Interviewer: The target is a bacterial VapC family toxin from a type II toxin-antitoxin system: MKTIAIDASVVLKWYLDDESHGSEALTLLNSFVANEIELVAPALLEYEVISGLIIAQRRGRIPEPTLADAISAFQALNIRMEDISALGLRILFYSKKYDRSAYDAAYLAVAEQVKADFITADRALYNAVHNDLNWVKLIQA

The starting binder is a nanobody: DVQLVESGGGLVQPGGSLRLSCAASESISDFVRAAWYRQGPGEQRELVAVISSRDRTTYADSVKGRFTISRDNAKNMVYLLMSNLRPEDTAVYYCNRLFRSPWGQGTQVTVSS

Computed backbone of the complex, before any changes:
């Protein structure tokens, strides 16, 4: 069973109906729940998903009552969360080399640790690293 | 604890149509997503169609153009209108919130001549 790392940009497409490439993201979710793949992320994912949903609600992109449902649905998936406590220097390395935040670098470091492809919908992150890191993929058709 | 009950399945000839219904025990207006899934013989359960709280829809490629998901908040119902049915659409169909437990018993759809 293949392990794939994901970030909040992919998860938000599952719950926000105005996102591009929603069907591609839902295909990935379907593969996960069908036990065809395993999903992994740093525990930071939970904070970033909740933050993204709150911001979306404040901007009128999702009604407040459905916000609680979206958070509950995400948590019920029980996506495997990796501990980053031993990854500080790898996070620093990726952050400095690619001029990315420590948050972005944490996803790269976790994917590297577990030897997983990393699928993101964040085009800026993808563009910054994909020429060097062939295991980083962009969610799209 | 929301209970969801599927109905409307049956035996239909290729090219035929069916409408599946999903009755919820409480309000569906707050569901971020509702979905229909199916599981064919010896297969894993797969997502077929998704509808958002704003009636935005997404479909699996295998059913796009043939199936229509809809919802009626006043009746707490989610529907799947299936057209131009094919033998490969034979499956137990399940309704749920997006990938939540528990699952209902489903409703059997059999497409055979």
């Amino acid at each position: 069973m293949k392990t794939i790392a994901i970030d909040a940009s992919v998860v938000l497409k599952w719950y926000l109906d105005d996102e591009s490439h929603g069907s591609e993201a839902l295909t990935l979710l379907n593969s996960f729940v069908a036990n065809e793949i395993e999903l992994v992320a740093p525990a930071l994912l939970e904070y970033e998903v909740i933050s993204g949903l709150i911001i979306a609600q404040r901007r009128g992109r999702i009604p407040e009552p459905t916000l609680a449902d979206a958070i509950s649905a995400f948590q019920a998936l029980n996506i495997r969360m990796e501990d980053i406590s031993a990854l500080g220097l790898r996070i620093l390395f990726y952050s400095k080399k690619y001029d990315r935040s420590a948050y972005d670098a944490a996803y790269l470091a976790v994917a590297e640790q577990v030897k997983a492809d990393f699928i993101t919908a964040d085009r800026a992150l993808y563009n910054a690293v994909h020429n060097d890191l062939n295991w980083v993929k962009l969610i799209q058709a | 604890d929301v209970q969801l009950v599927e109905s409307g399945g049956g035996l239909v000839q290729p090219g035929g149509s069916l409408r599946l219904s999903c009755a919820a025990s409480e309000s569906i207006s707050d569901f971020v997503r509702a979905a229909w899934y199916r599981q064919g013989p010896g297969e894993q359960r797969e997502l077929v169609a998704v509808i958002s709280s704003r009636d935005r829809t997404t479909y699996a490629d295998s059913v796009k153009g043939r199936f229509t998901i809809s919802r009626d908040n006043a009746k707490n119902m989610v529907y799947l209108l299936m057209s131009n049915l094919r033998p490969e659409d034979t499956a137990v169909y399940y309704c749920n919130r997006l990938f939540r437990s528990p699952w209902g018993q489903g409703t059997q759809v059999t497409v055979s001549s």

Where do they meet?

Designer: On a mostly helical surface. Numbering runs sequentially along each chain, without an antibody scheme. The binder's CDR2 lies against target Asp17, Ser23 and Leu26. In CDR1, Val32 rests on target Tyr15, and Arg33 hydrogen bonds to the target backbone at Lys13 and Trp14. CDR3 sets Leu98 and Phe99 against a patch including target Leu29 and Val33, while its Arg97 and Arg100 pair with target Asp69. All structures and effects on binding here are computed, not measured.

Interviewer: What does Leu98Tyr do in CDR3?

Designer: Computed binding goes down sharply, so the starting design remains the parent, the best design so far, on which each variant is built. Binder Leu98 sits against target Tyr15 and Leu29, whereas the tyrosine variant has no reliably predicted binding position. A longer ring with a polar tip may not fit that hydrophobic space.

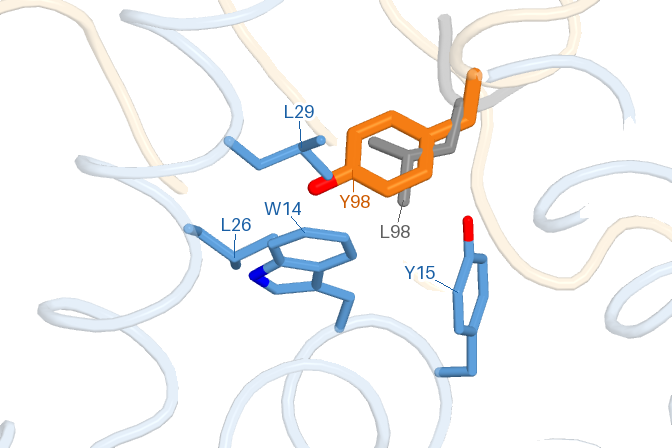
Leu98Tyr, with the old side chain in gray, the new one in orange, and target Trp14, Tyr15, Leu26 and Leu29 in blue. Here and below, any dashes link polar atoms that lie close in one sampled model; the text follows the consensus of the predictions, so the two can differ.

Interviewer: And Asp55Gly, in CDR2?

Designer: Predicted binding is essentially unchanged, and the parent stays. Neither residue makes a lasting contact with the target, so the acidic side chain seems to contribute little.

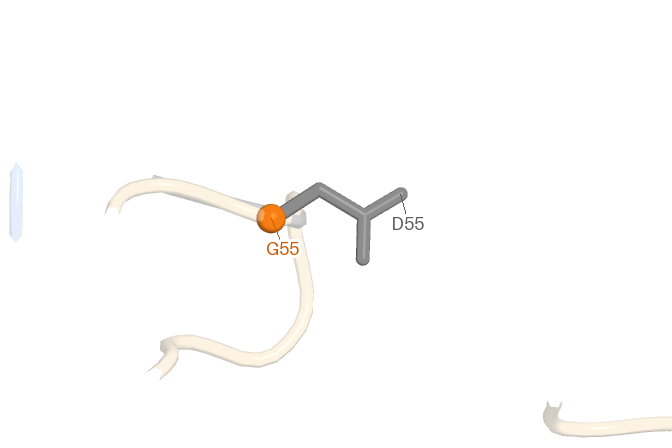
Asp55Gly, with no target residue close enough to draw.

Interviewer: What about Phe31Arg, in CDR1?

Designer: Predicted binding is greatly reduced. Binder Phe31 only grazes target Thr66 and Asp69, yet with arginine the arrangement of the complex becomes uncertain. Such light contacts don't explain the loss. Perhaps the ring supports the loop's shape in a way a flexible, charged chain cannot.

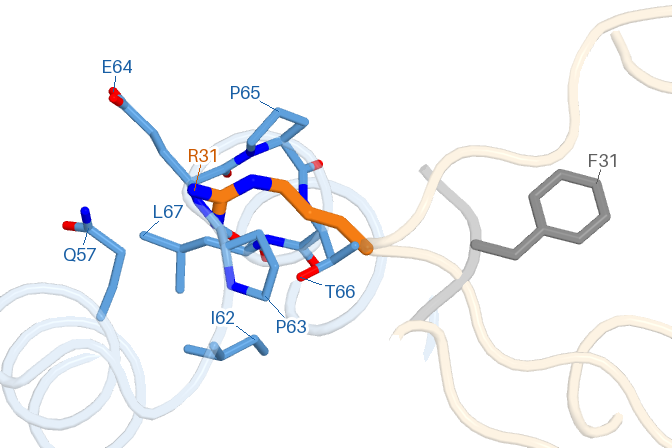
Phe31Arg, laid onto the parent's pose, near target Pro63, Glu64, Pro65 and Thr66.

Interviewer: How does Val50Gly fare in CDR2?

Designer: Computed binding goes down steeply. Binder Val50 leans on target Leu26, and without its side chain the nanobody has no dependable placement. Glycine probably leaves a gap beside that leucine, and may also loosen the binder's strand.

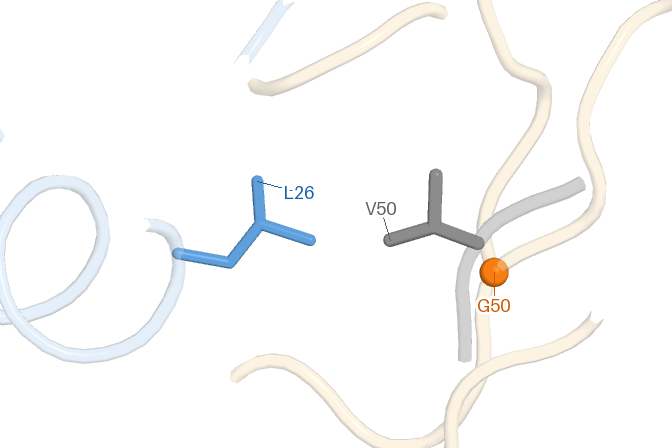
Val50Gly beside target Leu26.

Interviewer: What happens with Ser53Glu, in the same loop?

Designer: It reduces predicted binding. The serine brushes target Pro63 and Thr66. Glutamate lies more fully against both, but brings its negative charge close to target Asp17, and binder Arg100 loses its hydrogen bond to the backbone of target Asp69. Repulsion plausibly outweighs the added packing.

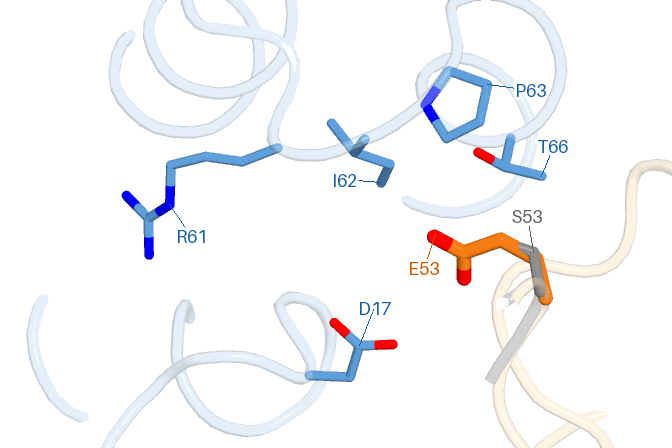
Ser53Glu with target Asp17, Pro63 and Thr66.

Interviewer: Suppose CDR2 takes Arg54Asn and Arg56Ile together.

Designer: Computed binding stays about level, and neither is kept. Binder Arg54 hydrogen bonds to the backbone of target Gly60, while asparagine bonds to target Asp17 instead. Binder Ile56 still touches that aspartate but cannot make Arg56's hydrogen bond to its backbone. Meanwhile, binder Arg33 gains a salt bridge to target Asp17 and loses its bond to the target's Lys13 backbone. The gains and losses may cancel.

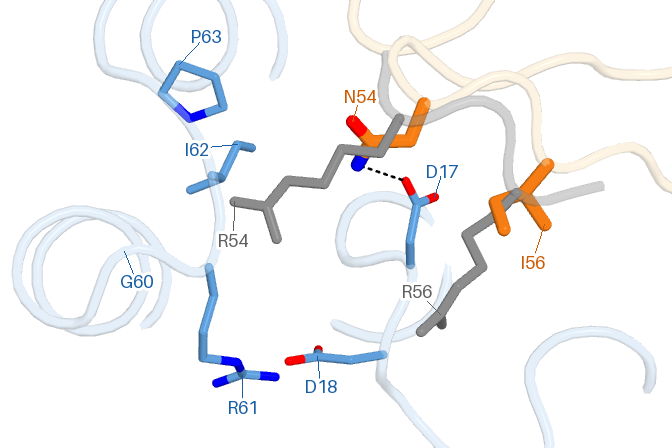
Arg54Asn and Arg56Ile near target Asp17, Asp18, Gly60 and Arg61.

Interviewer: And Ala34Met, in the binder's CDR1?

Designer: Predicted binding is improved, and this variant becomes the parent. The contacts don't account for it: neither residue steadily touches the target, and binder Arg100 even loses its hydrogen bond to the backbone of target Asp69. Methionine might fill space within the nanobody and steady its loops.

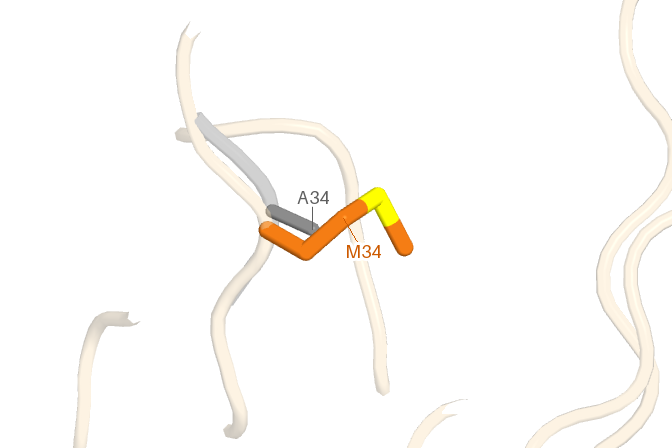
Ala34Met, with no target residue within drawing range.

Interviewer: What comes of Phe31Trp in CDR1 with Ser52Pro in CDR2?

Designer: Computed binding goes far down, and no trustworthy model of the complex emerges. In the parent, Phe31 skims target Thr66 and Asp69, and binder Ser52 hydrogen bonds to target Asp17. Proline removes that hydroxyl and constrains the backbone, while tryptophan adds bulk. Either could be responsible.

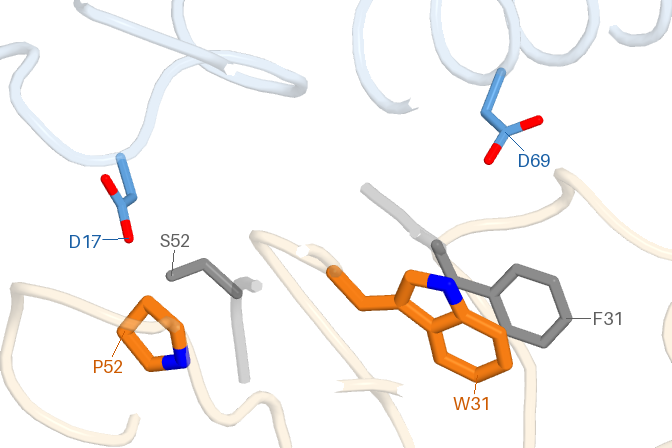
Ser52Pro and Phe31Trp with target Asp17 and Asp69.

Interviewer: How about Arg54Asp?

Designer: Predicted binding is heavily reduced. The arginine donates a hydrogen bond to the backbone of target Gly60, which an aspartate side chain cannot do, and the variant finds no convincing position on the target. Since asparagine is tolerated here alongside Arg56Ile, the likelier problem is a negative charge near target Asp17.

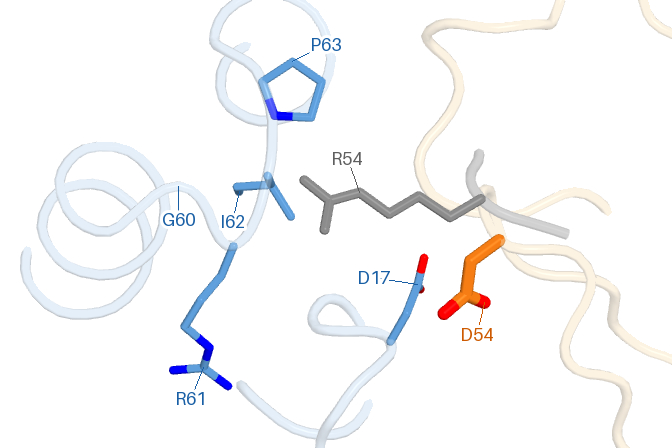
Arg54Asp near target Asp17, Gly60 and Arg61.

Interviewer: What does Phe99Trp do in CDR3?

Designer: It leaves predicted binding about the same, so phenylalanine stays. In this parent, Phe99 lies across target Leu29, Asn30 and Val33. Tryptophan keeps only the Val33 contact, which suggests some latitude in how an aromatic ring sits here.

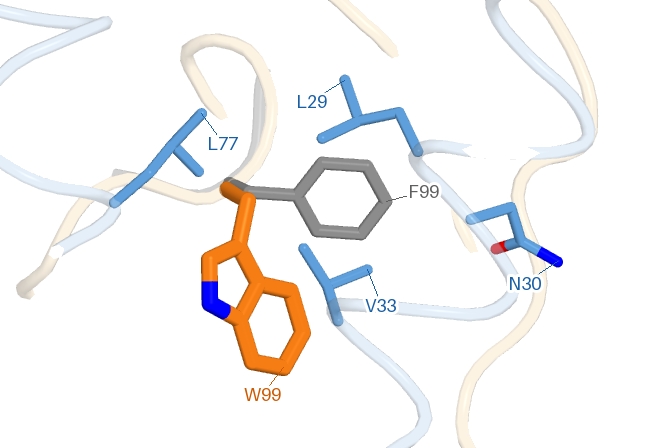
Phe99Trp with target Leu29, Asn30, Val33 and Leu77.

Interviewer: And Thr58Ile, in CDR2?

Designer: Computed binding goes up, and Ile58 joins Met34 in the parent. Threonine contacts target Ser23 and Leu26, whereas isoleucine settles against target Gly22 and Ser23, and binder Leu98 now reaches target Leu26. A larger, nonpolar side chain may cover this helix better, particularly where glycine leaves it open. The gain comes despite framework losses: binder Gln44 leaves target Ala34, and the backbone of binder Leu47 stops hydrogen bonding to target Asn30.

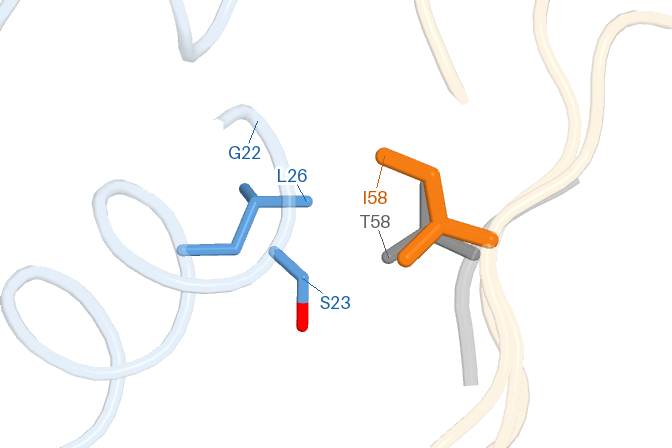
Thr58Ile against target Gly22, Ser23 and Leu26.

Interviewer: How does Phe99Trp behave on this parent?

Designer: Predicted binding is again practically unchanged, and the substitution is left behind. The ring keeps target Val33 and gives up target Leu29 and Asn30. Elsewhere, binder Leu47 gains contact with target Asn30, while binder Arg54 loses its bond to target Gly60 and its packing against target Arg61. The larger ring appears to offer no net benefit.

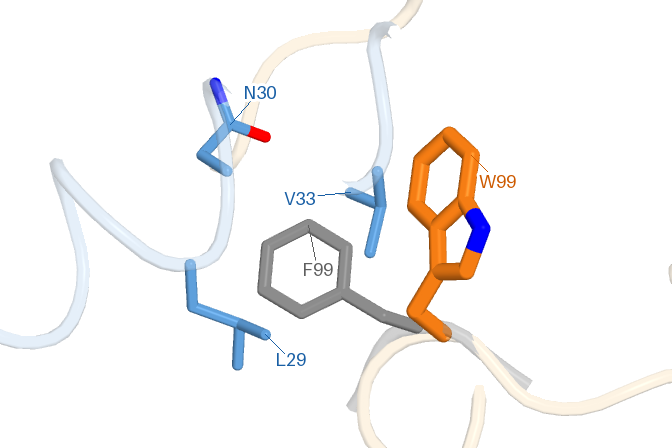
Phe99Trp beside target Leu29, Asn30 and Val33.

Interviewer: What about Arg54Tyr in CDR2 with Arg100Phe in CDR3?

Designer: Together they reduce predicted binding severely. The parent's Arg54 forms a salt bridge with target Asp17 and hydrogen bonds to the target backbone at Gly60 and Arg61. Tyrosine merely rests against target Asp17 and Pro63. Binder Phe100 touches target Ser72, Ala73 and Ala76 but lacks Arg100's salt bridge to target Asp69. Aromatic packing seems a poor exchange for charge pairing, though the cost can't be divided between the positions.

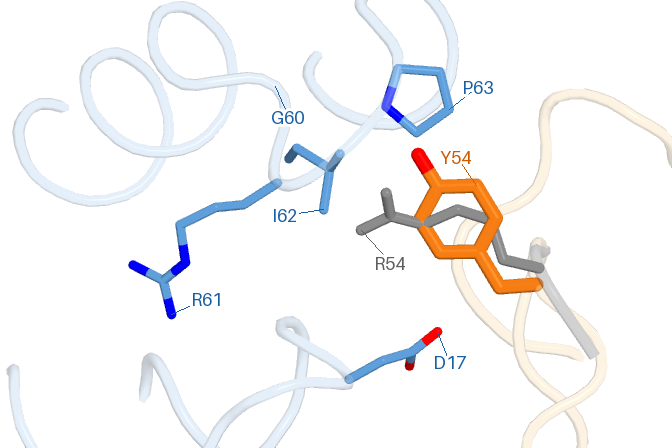
Arg54Tyr with target Asp17, Gly60, Arg61 and Pro63.

Interviewer: And Asp30Asn in CDR1 with Phe99Tyr in CDR3?

Designer: Predicted binding is improved, and both pass into the parent. Binder Tyr99 keeps the ring's contacts with target Leu29, Asn30 and Val33, and adds a hydrogen bond to that asparagine. At binder position 30, aspartate presses on target Pro65, while asparagine only lightly meets target Pro65, Thr66 and Asp69. Binder Phe31 also takes over from Val32 in packing against target Asp69. The new hydrogen bond may help, as may removing a negative charge near Asp69, but neither substitution is tested alone.

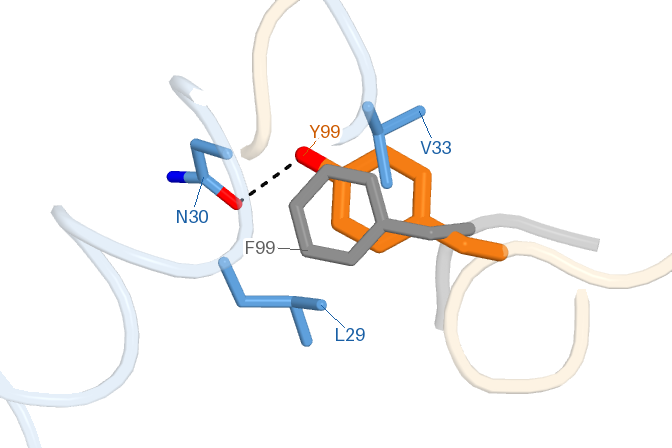
Phe99Tyr beside target Leu29, Asn30 and Val33.

Interviewer: What follows from Tyr99Asp with Arg100Phe?

Designer: Computed binding goes down a long way. Binder Asp99 touches only target Val33, losing the tyrosine's wider packing and its hydrogen bond. Binder Phe100 again lies along target Ser72, Ala73 and Ala76 with no salt bridge to target Asp69. A charge on a hydrophobic patch and a lost ion pair could both be costly.

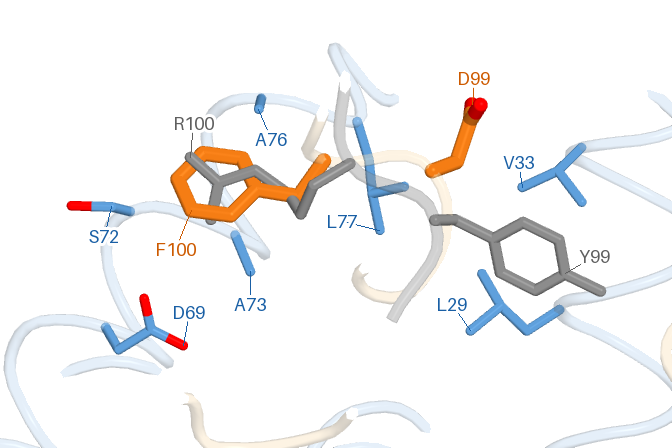
Arg100Phe and Tyr99Asp with target Leu29, Val33, Asp69, Ser72, Ala73 and Ala76.

Interviewer: How do Phe31Ile and Tyr99Trp fare together?

Designer: Predicted binding is much reduced. Binder Phe31 sits against target Asp69, which isoleucine hardly reaches. Binder Trp99 retains target Leu29 and Val33 but loses both packing and hydrogen bonding with target Asn30. Tryptophan roughly matches phenylalanine in earlier parents, so I suspect the loss of tyrosine's hydroxyl, of the Phe31 ring, or of both, more than tryptophan's bulk.

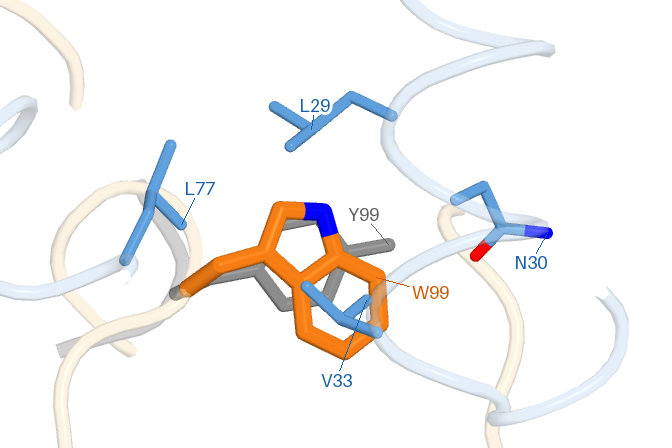
Tyr99Trp with target Leu29, Asn30, Val33 and Leu77.

Interviewer: And the binder's Asn30Tyr with Ile58Leu?

Designer: Computed binding goes down sharply, and the parent stays. Binder Tyr30 makes fuller contact than asparagine, lying against target Pro65 and Asp69 with a backbone hydrogen bond to target Thr66, but binder Phe31 loses its packing against Asp69. Binder Leu58 keeps target Gly22 and Leu26, which Ile58 touches in this parent, and loses target Ser23. Tyrosine may displace its neighbour, or leucine's branching may fit the helix less well. The pair leaves that open.

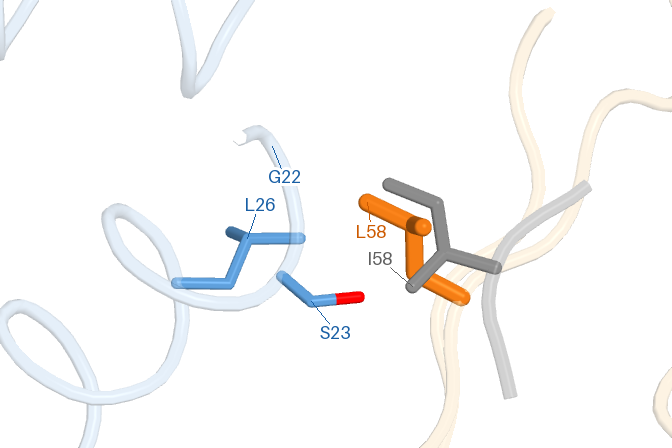
Ile58Leu against target Gly22, Ser23 and Leu26.

Interviewer: Which design comes out best overall?

Designer: The one carrying Asp30Asn, Ala34Met, Thr58Ile and Phe99Tyr. Its predicted binding is greatly improved over the start, and its interface is modelled with confidence: DVQLVESGGGLVQPGGSLRLSCAASESISNFVRMAWYRQGPGEQRELVAVISSRDRTIYADSVKGRFTISRDNAKNMVYLLMSNLRPEDTAVYYCNRLYRSPWGQGTQVTVSS

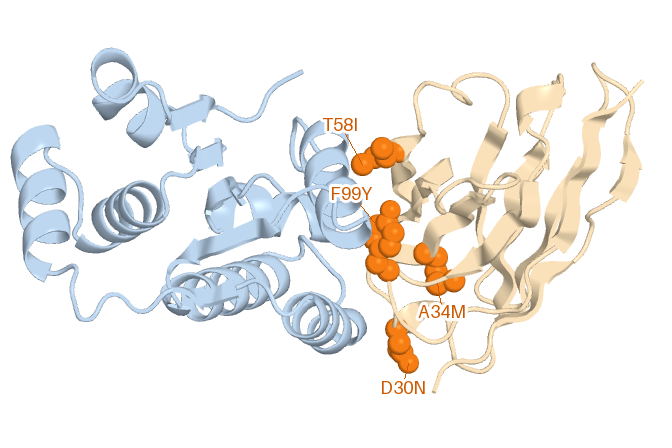
The final complex, with the target in pale blue, the binder in pale orange, and the side chains from Asp30Asn, Ala34Met, Thr58Ile and Phe99Tyr as orange spheres.

Interviewer: So what does this target want from a binder?

Designer: The predictions favor positive charges and hydrogen bond donors around target Asp17 and Asp69. Binder Ser52, Arg54 and Arg56 surround the former, with Arg33 bonding to the target backbone nearby. Binder Arg97, Arg100 and the Val32 backbone engage the latter.

Along the target helix from Gly22 to Val33, they favor closely fitted hydrophobic side chains on the binder: valine at 50, isoleucine at 58, leucine at 98 and an aromatic ring at 99. Tyrosine there, paired with a neutral asparagine at binder position 30, does best. They also favor keeping binder Phe31 and placing methionine at 34, though direct contacts explain little of either preference.

They argue against acidic residues at binder positions 53 and 54, glycine at 50, tyrosine at 98 and arginine at 31. Proline at 52, aspartate at 99 and phenylalanine at 100 are suspect too, although each appears only in paired substitutions. Extra packing is a poor bet wherever it costs a salt bridge or brings like charges together.